A nanobody against a clostridial recombinase domain, one mutant at a time

The surface this nanobody covered ran across the edge of a small sheet and onto the neighboring helices. It offered exposed backbone and hydrophobic side chains in the middle, with lysines, arginines and glutamates on either side. The target was a resolvase/invertase-type recombinase catalytic domain-containing protein from Clostridia. All the structures and binding outcomes here came from computation, and none was measured.

The target sequence: MKRVWIYSRIANAENLNDVYLIGQERSLKKLAEQHCFSIVGYSRDIGSGLNLNRKGLKEIENAISVNAIDTVIVKDMSRIGRNVFDVLSLLRDWKEQGIELLTADEL

The starting nanobody: QVQLVESGGGLVQAGGSLRLSCAASGFTVEDNNMYWYRQAPGKEREWVAAIPDFDDSTEYADSVKGRFTISRDNAKNTVYLQMNSLKPEDTAVYYCYVFDDDPYWGQGTQVTVSA

Computed backbone of the complex, before any changes:
């Protein structure tokens, strides 16, 4: 059984930030439940994704460090970031720690 | 400065109940995802329950689902873990946890369930 973390990110949409973030979180929660995954936690970020120094991503790293999760679920790869090199490097580091990334399309 | 203080632990017989409290200061429990973890002797710390900041959609580890309930009282800035139908395997130190720019753990409260 996968122990999953749900991560959401949106570029700033002003007064609609909560609407879009909650929508992502609920959609990913439904997918995780359909696959009988164990949801451990949620985090979110508001920002363009130009770098990976974000509170929600730091929260994932902490969950990894305490062995709380083995899987991260996002809507798509762009939720992680907009710089392909930074994203691929992060995913390689996660894979080396036994952490799988899944996107909504793969589920 | 963020602080979490757990209380309510103790010795209880199997089948009994306990309610743990986590009094928070330096942040508001309403605005943060809040978690309970536990660590049994000789084992790694494991996640127990979560209550997200965006609704009351509580989540539980399979081993405690149906027996434990996480809740919060925003007026008291406190998170609770109601533990029912306790089993010897629930014996552990229970920790309240929040991530508010950094990880913060309480000092823990011991729960011991005797057969």
């Amino acid at each position: 059984m996968k122990r999953v973390w749900i991560y959401s990110r949106i570029a700033n949409a002003e007064n609609l930030n909560d609407v879009y973030l909650i929508g992502q979180e609920r959609s990913l929660k439904k997918l995780a439940e359909q696959h009988c995954f164990s949801i451990v936690g949620y985090s979110r970020d508001i920002g363009s994704g130009l770098n990976l120094n974000r509170k929600g991503l730091k929260e994932i790293e902490n969950a990894i460090s305490v062995n709380a999760i083995d899987t991260v679920i996002v809507k798509d790869m762009s939720r992680i970031g907009r710089n392909v090199f930074d994203v691929l490097s992060l995913l390689r580091d996660w894979k080396e720690q036994g952490i799988e990334l899944l996107t909504a399309d793969e589920l | 400065q963020v602080q979490l203080v757990e209380s309510g632990g103790g010795l209880v017989q199997a089948g009994g109940s306990l309610r743990l409290s986590c009094a928070a200061s330096g942040f508001t429990v309403e605005d943060n995802n809040m978690y309970w973890y536990r660590q049994a002797p000789g084992k790694e710390r494991e996640w127990v329950a979560a209550i997200p900041d965006f609704d009351d959609s509580t989540e539980y580890a399979d081993s405690v689902k149906g027996r434990f309930t996480i809740s919060r009282d925003n007026a008291k800035n406190t998170v609770y873990l109601q533990m029912n139908s306790l089993k010897p395997e629930d014996t552990a130190v229970y920790y309240c946890y929040v991530f508010d720019d950094d990880p913060y753990w309480g000092q823990g409260t011991q729960v011991t369930v005797s057969a």

Residues are numbered sequentially along each chain, without an antibody numbering scheme. A script chose the substitutions and made each mutant from the running best, initially the starting nanobody.

The first mutant combined F54W and D100Y. The binder's F54, in CDR2, lay against target I22, E25, Y42 and R44, while D100, in CDR3, formed a salt bridge with target K55. Relative to the running best, the pair weakened the predicted interaction. No reliable binding pose emerged. Tryptophan may have been too bulky, or the loss of the charge pair may have mattered.

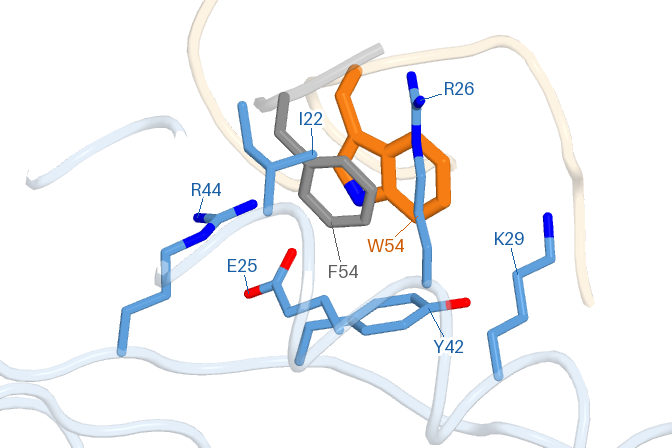
F54W near target I22, E25, Y42 and R44, with the old side chain gray, the new one orange and target residues blue. In every panel, a dashed line is a polar contact in that particular model; the text goes by what most predictions agree on, which may be fewer bonds.

Next came D55N, E59I and F99Y. In CDR2, D55 paired with target R26, and the binder's E59 paired with target K29, hydrogen-bonded to Y42, touched I39 and sat near the like-charged E33. In CDR3, F99 rested on target K55, K58, E59 and N62. Following these substitutions, the complex showed impaired binding in the model. Its pose was uncertain, possibly because two acids that had met positive target residues were gone.

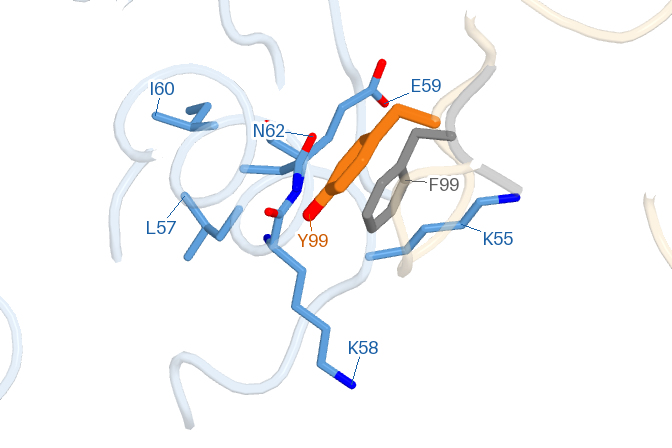
F99Y overlaid on the earlier pose, near target K55, K58, E59 and N62.

P52H and D101G changed a CDR2 proline that leaned on target Y42 and a CDR3 aspartate that only grazed target K55. This mutant's predicted interaction gained strength over the running best. H52 hydrogen-bonded to the backbone of target I39 and V40 and lay against I39 and Y42. The backbone of G101 bonded to target K58, which also gained a salt bridge from the binder's D102, although the binder's D55 lost target R26. Histidine has polar ring nitrogens that proline lacks, and glycine may have let CDR3 settle closer. Both substitutions were carried forward.

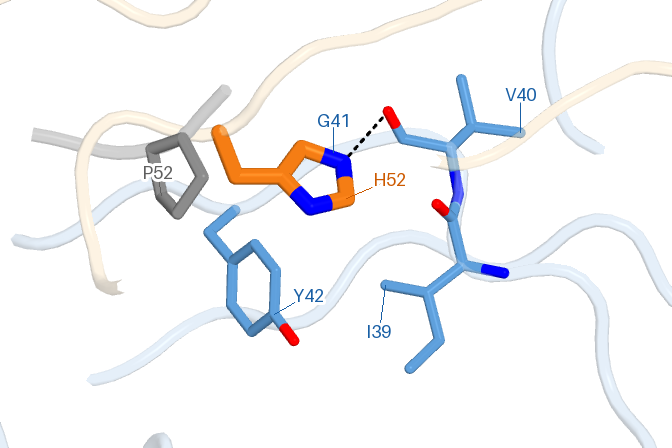
P52H beside target I39, V40, G41 and Y42.

Consider F54A with Y97N. The binder's F54 now covered target I22, E25, R26 and Y42, while Y97, in CDR3, just brushed target N62. The pair badly hurt predicted binding. The model could not place the mutant with confidence. Alanine would leave most of the phenylalanine's patch uncovered, a plausible cost, though Y97N may have contributed.

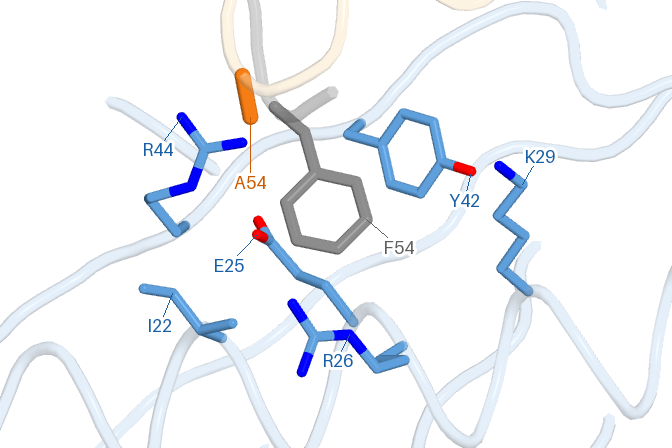
F54A overlaid on the earlier pose, near target I22, E25, R26 and Y42.

D55Y and Y97W replaced the binder's aspartate, by now paired with target K29, and the tyrosine at the fringe of target N62. After these substitutions, the binder showed a large loss in predicted affinity. No dependable pose was found. Tyrosine cannot supply a salt bridge, and tryptophan may have needed more room than was available.

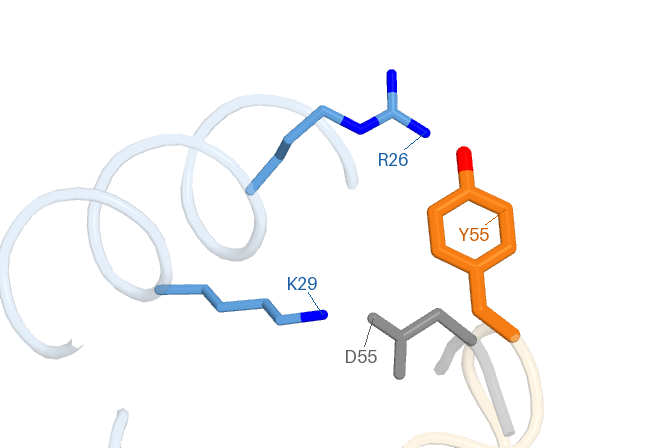
D55Y overlaid on the earlier pose, near target R26 and K29.

H52Y, G101D and P103F arrived together. The binder's H52 and G101 held hydrogen bonds to the target's I39–V40 backbone and K58 respectively, and P103, in CDR3, sat on target N62. Relative to the running best, the trio made the modelled interaction much weaker. The pose was unresolved. All three side chains grew, so crowding was one possible cause.

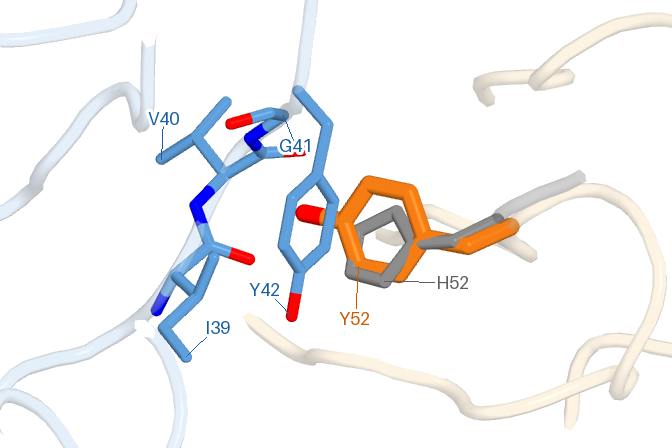
H52Y overlaid on the earlier pose, beside target I39, V40 and Y42.

Y35S and F99R removed two aromatic rings. The binder's Y35, in CDR1, touched target V40, and F99 lay across target K58, E59 and N62. Following the swap, the complex showed severely impaired predicted binding. It had no trustworthy pose. Serine offers a valine little to pack against, and arginine would bring positive charge close to the target's lysine.

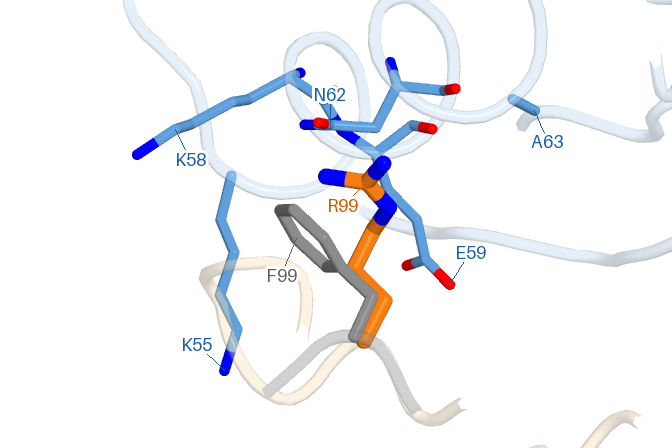
F99R overlaid on the earlier pose, near target K58, E59 and N62.

Y35R and F99H revisited the same two binder rings, one on target V40 and the other on the helix bearing K58. This mutant's computed interaction lost a great deal of strength against the running best. Again the pose was in doubt. Both replacements were more polar, suggesting that at least one site favored a hydrophobic side chain.

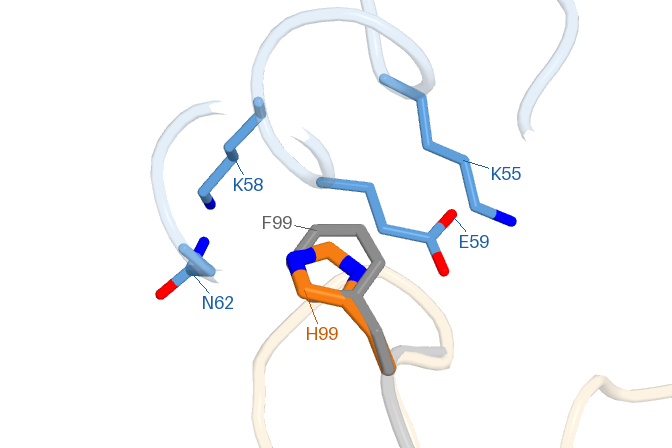
F99H overlaid on the earlier pose, near target K58, E59 and N62.

Now take H52Y and G101D without P103F, altering the binder residues that bonded to the target's strand edge and K58. The pair sharply hurt predicted binding. No convincing pose appeared, so P103F had not been necessary for the earlier loss. Tyrosine probably could not reproduce histidine's backbone bonds, and restoring aspartate may have restricted CDR3, but the two effects were not separated.

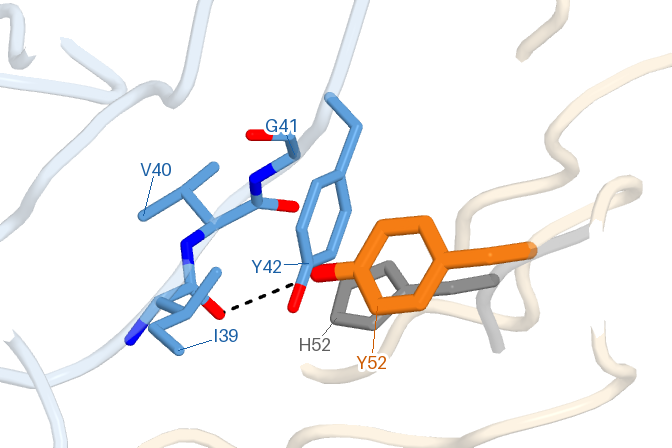
H52Y beside target I39, V40, G41 and Y42.

Y35M was a single substitution of the CDR1 tyrosine resting on target V40. After it, the binder showed a gain in predicted affinity over the running best. M35 kept V40 and also reached target W5, while the binder's framework W47 picked up target A68. A flexible, nonpolar side chain apparently fitted this hydrophobic spot better than a rigid ring. Here the credit belonged to one substitution, and it was kept.

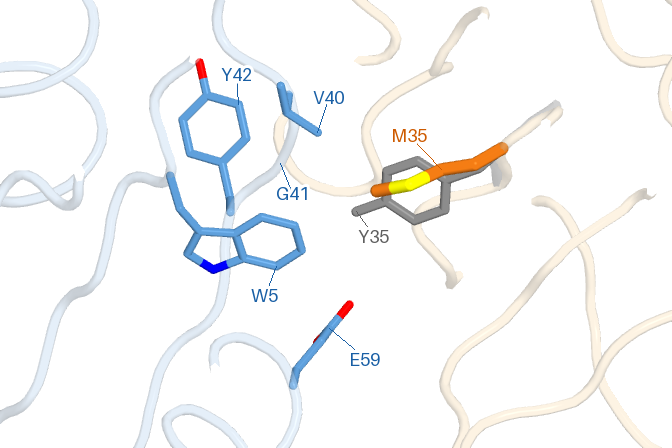
Y35M near target W5 and V40.

D53Y and F54A changed neighbors in CDR2. D53 formed a salt bridge with target R44, and F54 covered target I22, E25, R26 and Y42. Relative to the running best, they made the predicted interaction far weaker. The model gave no firm placement. Giving up a charge pair and the adjacent packing together may have left this loop with too little grip.

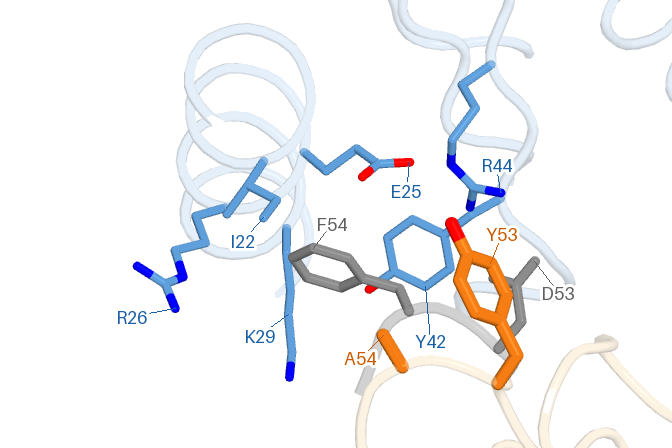
D53Y and F54A overlaid on the earlier pose, near target E25, Y42 and R44.

The next mutant carried F54T, S57T and D102N. Besides F54 and its patch around target Y42, these affected S57, a CDR2 residue skimming target K29, and D102, the partner of target K58. Following the substitutions, modelled binding was greatly impaired. The pose could not be pinned down. Threonine, like alanine, may have been too short at position 54, and asparagine removed a charge.

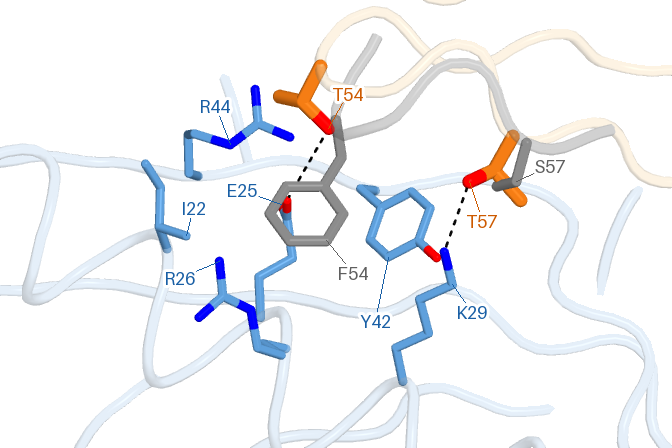
F54T and S57T near target E25, K29 and Y42.

S57E and Y97Q replaced binder residues that made only glancing contact with target K29 and N62 respectively. The predicted interaction lost much of its strength against the running best. E57 did form a salt bridge with K29, but it also sat near the target's negative E33, and Q97 still hardly reached N62. The binder's H52 lost its bond to target V40, and D102 lost target K58. Repulsion and these disturbances may have outweighed the new charge pair.

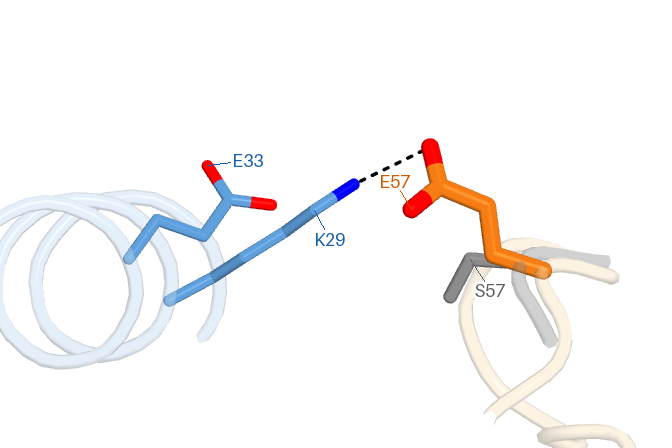
S57E near target K29 and E33.

Turn to G101S and P103S in CDR3, where the glycine now only grazed target K58 and the proline sat on target N62. Together they hurt predicted binding severely. S103 hydrogen-bonded to N62, but S101 made no lasting contact, and the binder's D102 lost target K58. Glycine and proline both have unusual backbone preferences, so replacing them may have changed the loop's shape.

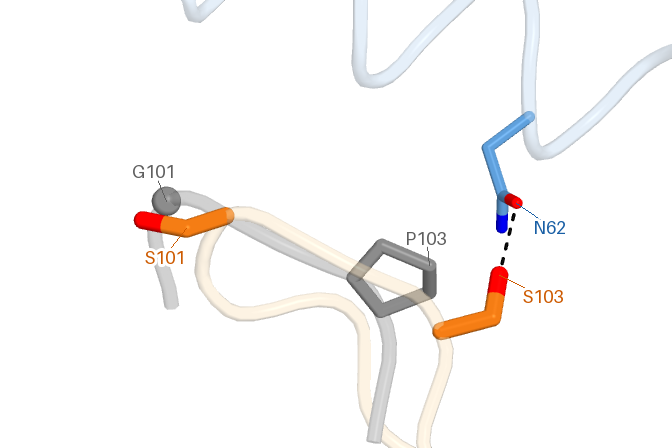
G101S and P103S with target N62.

F54M and E59D both fell in CDR2. F54 lay on target I22, E25, R26 and Y42, while the binder's E59 now touched target S38 and I39 and bonded to the I39 backbone. After the pair, the binder showed a gain in computed affinity over the running best. M54 touched only E25 and Y42, and D59 kept the glutamate's contacts. In the binder's framework, W47 and the Y60 backbone engaged target S38, and D62 met target M1, although H52 lost its bond to target V40. The shorter acid may have let the framework approach, with methionine flexing to accommodate it. Both were carried forward.

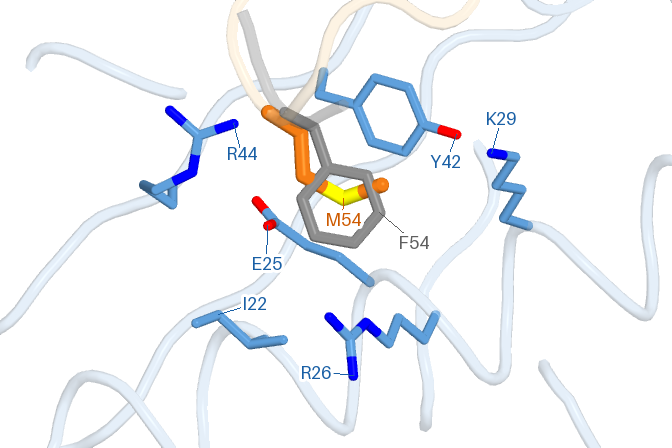
F54M near target E25 and Y42.

E30S, D56G and D102E came next. The binder's E30, in CDR1, and D56, in CDR2, had no stable target contacts, whereas D102 paired with target K58. Relative to the running best, the trio strengthened the predicted interaction. None of the new residues touched the target consistently, and the salt bridge disappeared, so the contacts did not explain the gain. All three were kept.

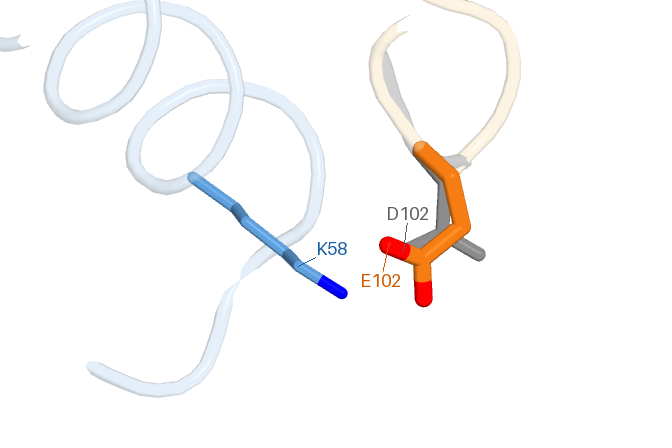
D102E with target K58.

F99Y and P103L changed the binder's phenylalanine on target K58, E59 and N62 and its proline on N62. Following these substitutions, the complex showed heavily impaired predicted binding. No credible pose remained. The added hydroxyl may have fitted poorly against the helix, or leucine may have loosened the loop.

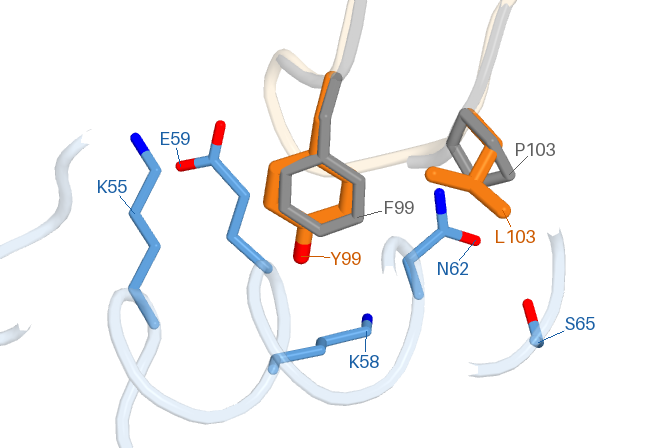
F99Y and P103L overlaid on the earlier pose, near target K58, E59 and N62.

The best design overall carried E30S, Y35M, P52H, F54M, D56G, E59D, D101G and D102E. It was predicted to bind far better than the start, with a confidently modelled interface.

Its sequence: QVQLVESGGGLVQAGGSLRLSCAASGFTVSDNNMMWYRQAPGKEREWVAAIHDMDGSTDYADSVKGRFTISRDNAKNTVYLQMNSLKPEDTAVYYCYVFDGEPYWGQGTQVTVSA

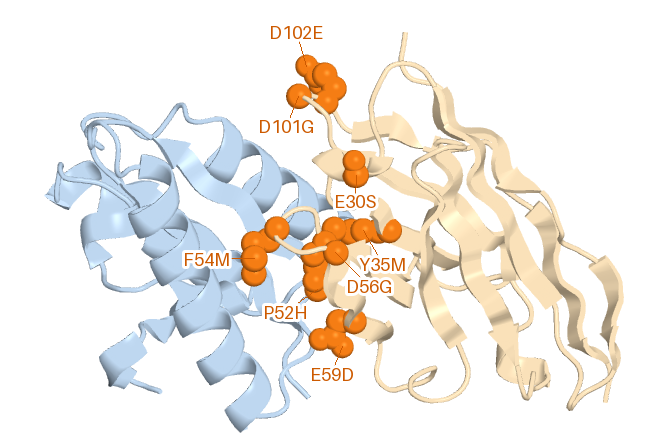
The final complex, with the target pale blue, the binder pale orange and side chains that differ from the start as orange spheres.

The predictions favored a binder that met the target's S38–Y42 stretch with backbone hydrogen bonds, supplied by N33, H52, D59 and Y60, and hydrophobic packing beside them. Methionine at binder position 35, against target W5 and V40, was the only individually demonstrated improvement, with framework W47 also covering V40. Position 54 appeared to suit a medium-sized hydrophobic side chain on target E25 and Y42, flanked by D53 and D55 for target R44 and K29. On the helix bearing target K58 and N62, the favored CDR3 kept Y97, F99, G101 and P103.

The predictions argued against short side chains or tryptophan at binder position 54, tyrosine at 52, polar replacements at 35 and 99, and a new acid near target E33. Those warnings all came from combined substitutions, so each remained tentative. An added salt bridge or hydrogen bond did not guarantee better predicted binding, and the best design did without several salt bridges that the starting nanobody had made.